Engineer: The target is a dinitrogenase iron-molybdenum cofactor biosynthesis domain-containing protein from a Micrarchaeota archaeon: MIEEYSFGRIVISGKEYSNDVILIGGKVYPEWWRRKGHFLSREDLGPILKAQIRTLIIGKGYNSVMRIGEDVREYCREKGIELIELGSREAVEKVNELMWGKRHATKDDADSAKPAKGIAAGIHLTC

The starting minibinder has 74 residues: LSIKELEYLIKKNLEMMMYLSVEFAGVGEKEAIEAKKKGDKEIYDQYMFNEEQYEFYYHLNRFLKEQLKKKRAQ

Predicted complex (target, then binder):
Amino acid sequence: MIEEYSFGRIVISGKEYSNDVILIGGKVYPEWWRRKGHFLSREDLGPILKAQIRTLIIGKGYNSVMRIGEDVREYCREKGIELIELGSREAVEKVNELMWGKRHATKDDADSAKPAKGIAAGIHLTC
Amino acid sequence: LSIKELEYLIKKNLEMMMYLSVEFAGVGEKEAIEAKKKGDKEIYDQYMFNEEQYEFYYHLNRFLKEQLKKKRAQ
């Protein structure tokens, strides 16, 4: 799970990352570089484009400045993916909730310790 | 460049990116476009300058981090 987040820094499962990350079903794809640092286009989704997901969480940066391209929104609509866009602090909390069930462990999935497979995230650490 | 020099440059670039991020939180793309429509080109031009500066540091830091990884692998 995501243990810490600050400007330009994130700690996931005991490992520190100093650049943007993609998360798919608990797997970390580090070194997430985009063509433009504060803009997300469809081609920037990388491994997400090959994943079978139902929910995509986008952390728009420390100050929520990153813009999400219409091509990303159209891709999500075409695939039936729920796009959740938040400032990166709130996105970290949402990822922990949806991918690891942290805040709702006693609800319907209390025994599901493993990360949810249908959840992906892209977390922008700066901007 | 040495490991220490690369680390220093990466840190300074990150500080500039933080400064620009705060500027964007005050005036983003939407606000700049609206200002231009109202005839306030100064706000729009400042936004465009800040965007160009952020992208410069973003890509420079990608390069510097790659160099740092190579140096540490020696």

Where do they meet?

Analyst: On the target's loops. Binder helix 1 lies against F7, N63, V65, T126 and C127, helix 2 reaches R67, and helix 3 follows W33 through H38. All structures and outcomes here are computed, with no experimental check.

Engineer: What is the net effect of V22W, F24K and R62N on binding?

Analyst: A large predicted loss, with no reliable pose. Originally, V22 grazes target N63, F24 rests on target V65 and R62 on target W33. Added bulk, new charge or shorter reach could each be responsible.

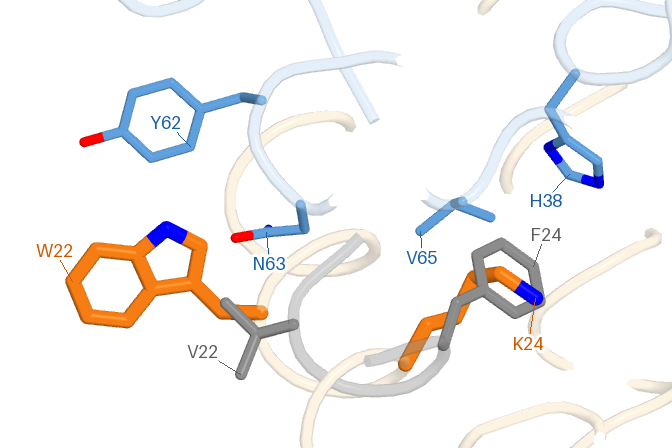
F24K and V22W near target H38, Y62, N63 and V65, with old side chains gray, new ones orange and target residues blue. In every panel, a dashed line is a polar contact in that particular model; the text follows the consensus of the predictions, so the two can differ.

Engineer: Would V22I, E55V and R62H tighten or loosen the grip?

Analyst: Loosen it greatly, by prediction, leaving the pose uncertain. E55 hydrogen-bonds to target H38 and the G37 backbone, which valine's side chain cannot do, though the swaps beside target N63 and W33 may also matter.

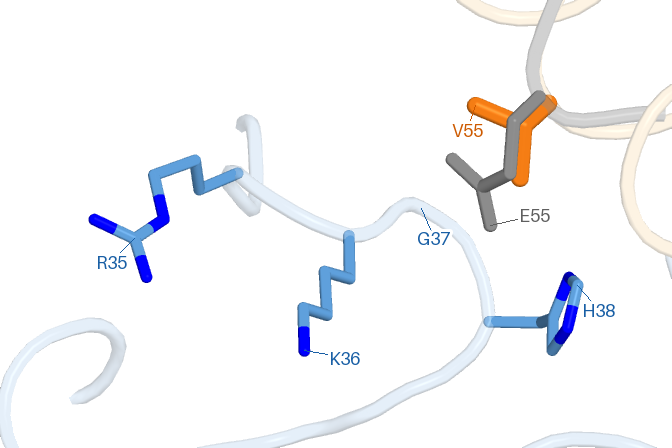
E55V beside target R35, K36, G37 and H38.

Engineer: Do M18E, F24Y and K38E leave binding increased, decreased or unchanged?

Analyst: Decreased, in the prediction. E18 still touches target F7, but brings charge to an aromatic ring, while Y24 loses target V65. Binder position 38 stays clear of the target. Hydrogen bonds to target N63 and H124 also disappear.

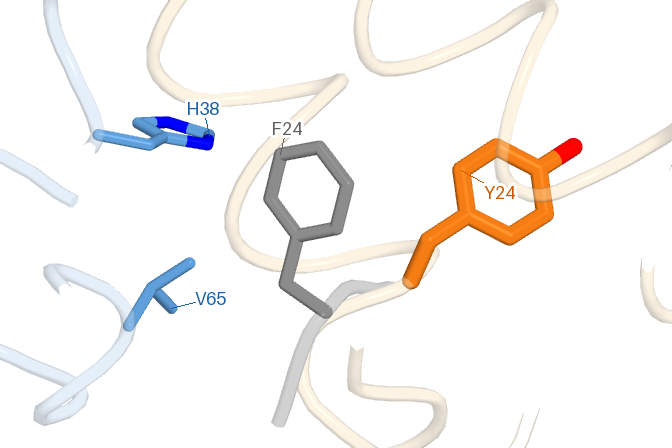
F24Y with target H38 and V65.

Engineer: Is the effect of E23K on affinity positive, negative or null?

Analyst: Essentially null, as modelled. Neither side chain on helix 1 holds a target contact, although binder S21 loses its hydrogen bond to target N63. The starting design remains the incumbent.

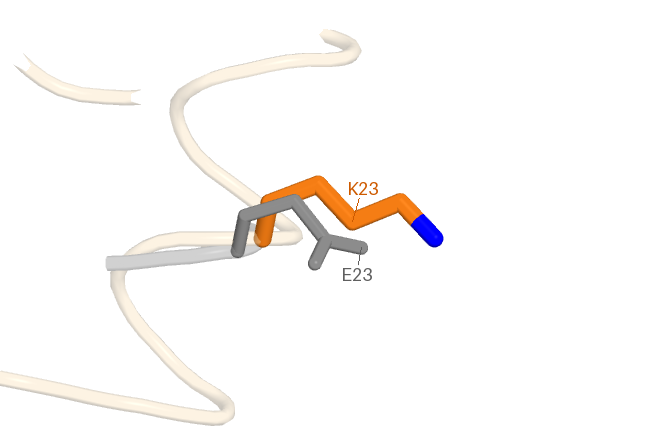
E23K, with no target residue close enough to draw.

Engineer: Could M17H, E23K and G26A cost the binder some grip?

Analyst: No, the predicted grip tightens, and this becomes the incumbent. M17 touches target T126, whereas the H17 ring also reaches F7 and C127. A26 makes no lasting contact but may steady helix 1. Since E23K alone is neutral, the other two are likelier contributors.

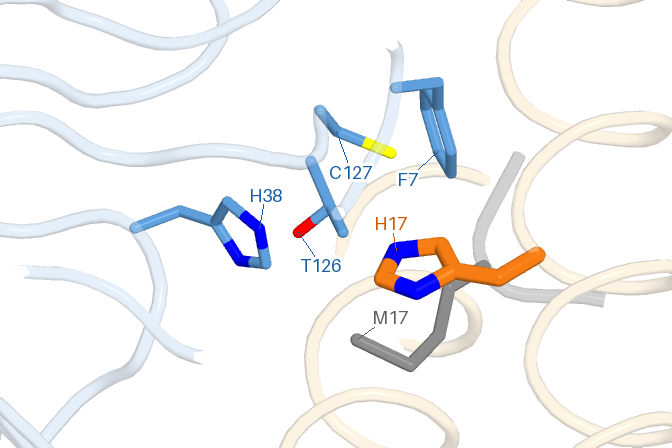
M17H among target F7, H38, T126 and C127.

Engineer: What is the net result of M18G, E55G and H59I?

Analyst: A large loss in predicted binding. G18 hardly reaches target F7, G55 gives up target K36, G37 and H38, and I59 loses histidine's faint contact with that loop. The glycines may also weaken both helices.

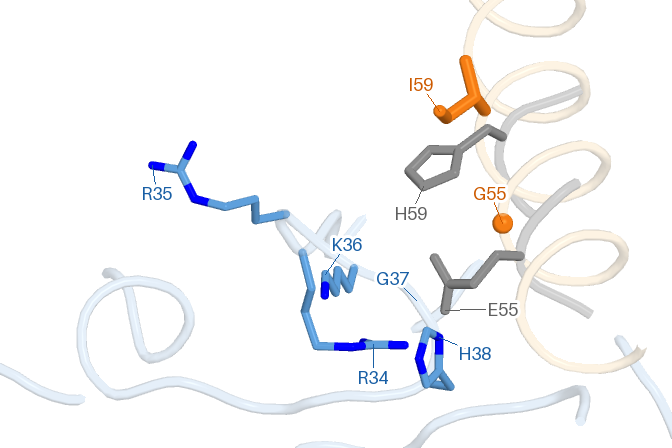
E55G and H59I along target R34 through H38.

Engineer: Would M18Q, A25N and Y58H tighten or loosen the grip?

Analyst: The predicted grip loosens, and the pose shifts. Q18 and N25 keep their target partners, F7 and N63. The smaller H58 gains a hydrogen bond to target W33 but loses tyrosine's packing against H38 and H124. Binder L14 also leaves target F7.

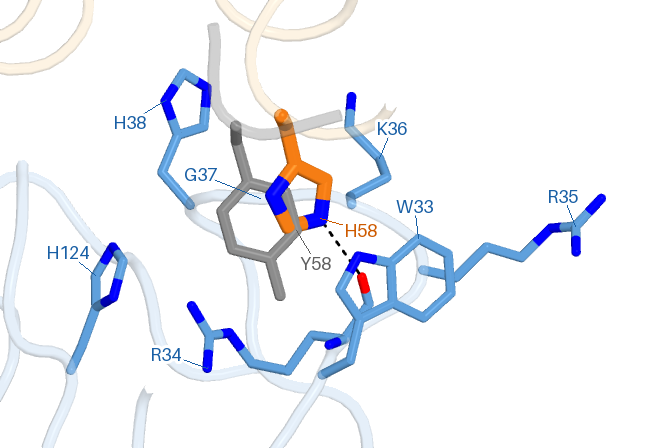
Y58H beside target W33 through H38 and H124.

Engineer: How would you classify binding with E29A, Y54F and R62I?

Analyst: Predicted to decrease. A29 still touches target R67 but cannot form the salt bridge, a plausible cause. F54 retains target V65 and C127, and I62 retains target W33, though neither swap is tested alone.

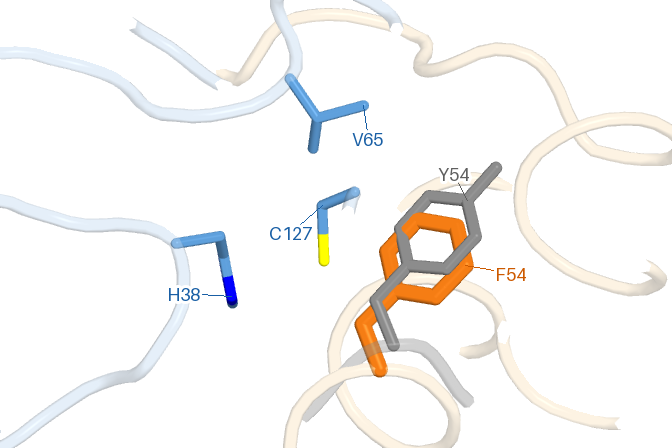
Y54F with target H38, V65 and C127.

Engineer: Is K41L positive, negative or null for affinity?

Analyst: About null, by prediction. This helix 3 position has no lasting target contact as lysine or leucine, so the incumbent stays.

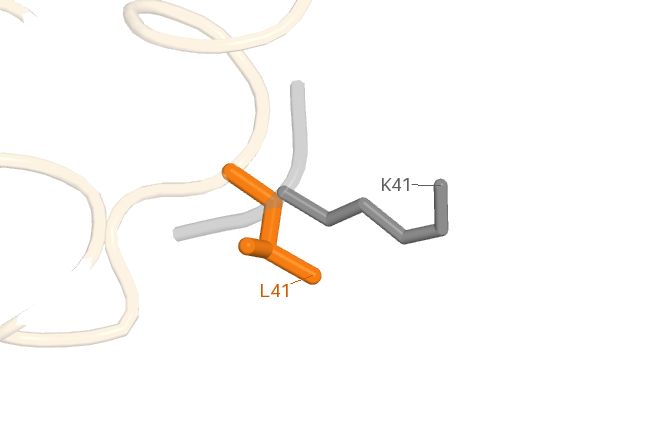
K41L, with no target residue near enough to show.

Engineer: Could E55Q cost some grip?

Analyst: No, the modelled grip tightens, making a new incumbent. Glutamine trades glutamate's hydrogen bonds with target G37 and H38 for one to the K36 backbone, plausibly because an amide can donate to a carbonyl. Binder F24 gains target H38 and V65, while H17 loses target T126 and C127.

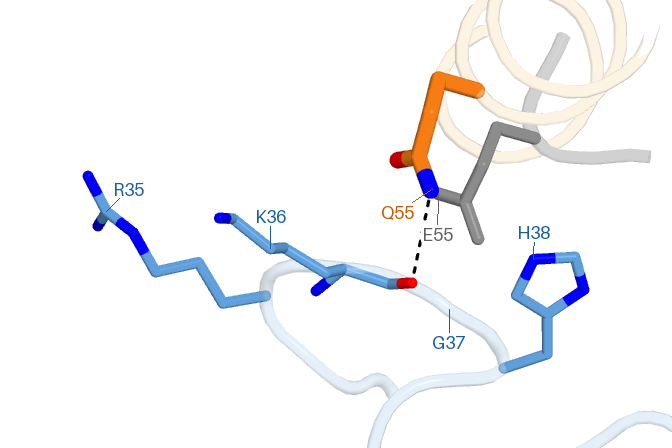
E55Q beside target R35, K36, G37 and H38.

Engineer: What do L14P, M18R and Y47L do to binding overall?

Analyst: They bring a large predicted loss and no dependable pose. L14 and M18 both lie against target F7. Proline may disrupt helix 1, and arginine puts charge into that greasy contact. Y47 only brushes target R67 beforehand.

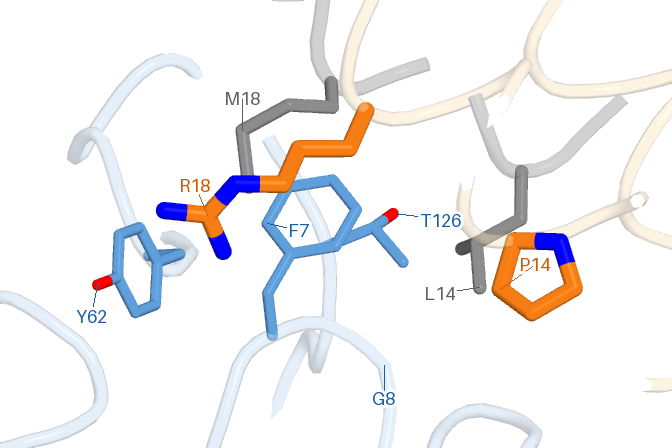
M18R and L14P near target F7, G8, Y62 and T126.

Engineer: Would S21N tighten or loosen the grip?

Analyst: Loosen it sharply, the prediction says. Asparagine keeps serine's target contacts with F7 and C127 and its hydrogen bond to N63, so the local contacts don't explain the drop. Its bulk may nudge the binder, since A25 leaves target N63 and K69 loses its salt bridge to target E31.

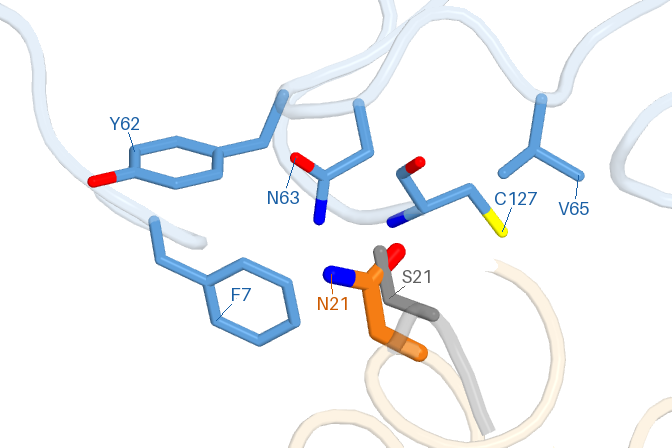
S21N among target F7, Y62, N63, V65 and C127.

Engineer: With D40N, Q55E and L60E, is binding increased, decreased or unchanged?

Analyst: Increased, as computed, and all three carry forward. Restored E55 hydrogen-bonds to the target's G37 and H38 backbone instead of K36's. Binder F24 gains target N63 and C127. Neither position 40, in a loop, nor 60, on helix 3, holds a target contact. Glutamine wins on its own earlier, so the gain may arise indirectly from those two.

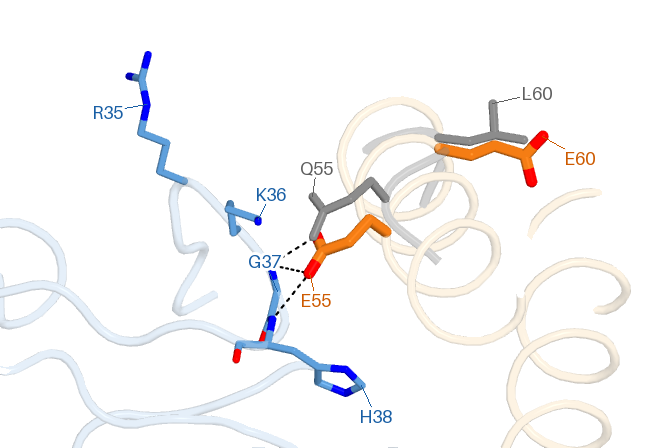
Q55E and L60E, with target R35, K36, G37 and H38.

Engineer: Is E51N's effect on affinity positive, negative or null?

Analyst: Roughly null in the prediction. The shorter asparagine loses packing against target H38 but keeps the hydrogen bond, suggesting charge is dispensable here. The incumbent keeps E51.

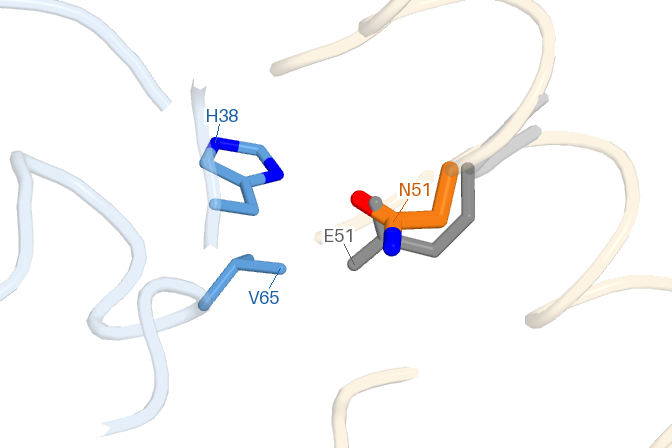
E51N near target H38 and V65.

Engineer: Could K65Q cost some grip?

Analyst: No, the predicted grip stays about the same. Glutamine drops the hydrogen bond to the target's S18 backbone but keeps the one to N19, along with packing on N19 and W33. That apparently suffices, though the incumbent retains lysine.

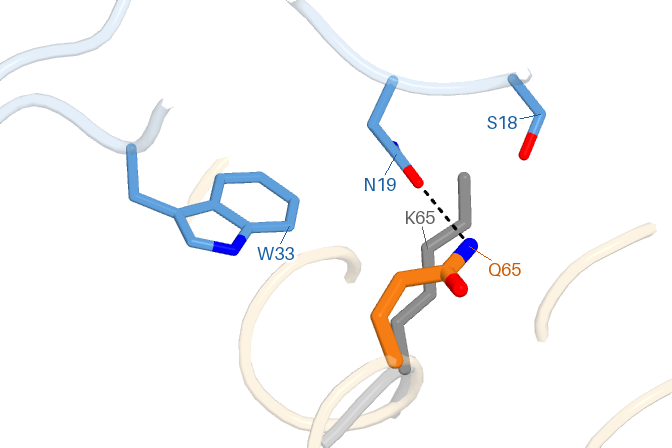
K65Q beside target S18, N19 and W33.

Engineer: What is the net effect of L20F, F24Y and R62A?

Analyst: A large loss in modelled binding. F20 loses leucine's faint touch on target C127, Y24 loses target N63, and A62 still meets target W33. Binder L14 and H17 both leave target F7, suggesting the added bulk displaces helix 1.

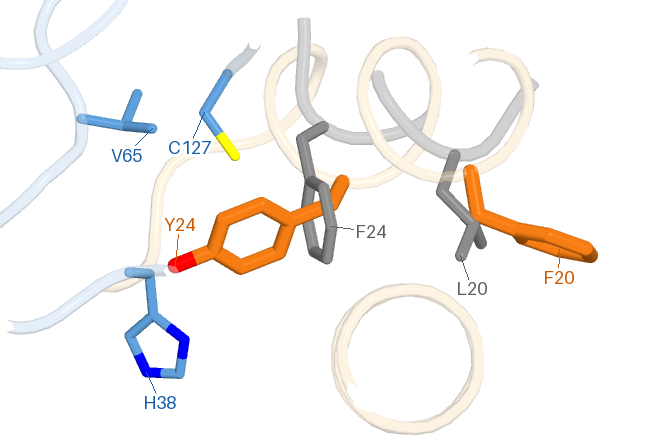
F24Y and L20F near target H38, V65 and C127, with the old binder laid onto the new pose.

Engineer: Would E29D, E55R and Y58T tighten or loosen the grip?

Analyst: Loosen it greatly, as predicted, with no trustworthy pose. D29 shortens the reach toward target R67, R55 puts positive charge where glutamate meets target K36, and T58 removes the ring lying on target W33 and G37. Any could contribute.

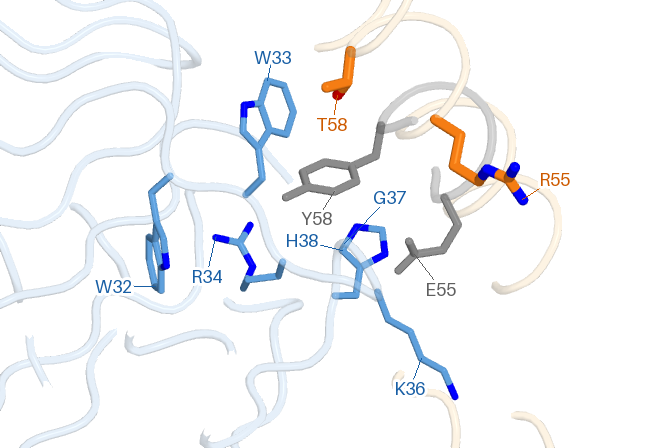
Y58T and E55R near target W32, W33, R34, K36, G37 and H38.

Engineer: Which design is best overall?

Analyst: The one carrying M17H, E23K, G26A, D40N and L60E, with a confident predicted interface and far better predicted binding than the start: LSIKELEYLIKKNLEMHMYLSVKFAAVGEKEAIEAKKKGNKEIYDQYMFNEEQYEFYYHENRFLKEQLKKKRAQ

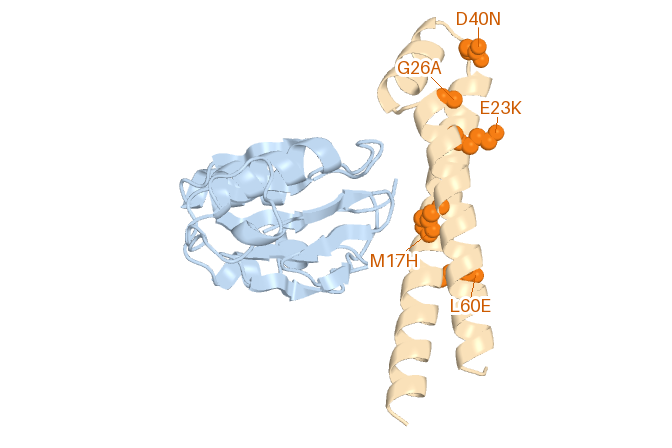
The final complex, target pale blue and binder pale orange, with side chains that differ from the start as orange spheres.

Engineer: What does this target want from a binder?

Analyst: On helix 1, the predictions favor L14, H17 and M18 around target F7, a small serine at 21 bonding to target N63, and phenylalanine at 24 against target H38, N63, V65 and C127. On helix 2, they favor E29 paired with target R67.

On helix 3, they favor tyrosines at 54 and 58 against the target's W33 to H38 loop, glutamate or glutamine at 55 bonding to its backbone, and H59 and R62 beside target R35 and W33. Binder position 51 accepts glutamate or asparagine, and 65 lysine or glutamine.

The clearest thing to avoid is asparagine at 21. Proline or glycine at helical contacts, charge at 18, tyrosine or lysine at 24, and smaller residues at 29 or 58 also look unfavorable, though that evidence comes only from combined swaps.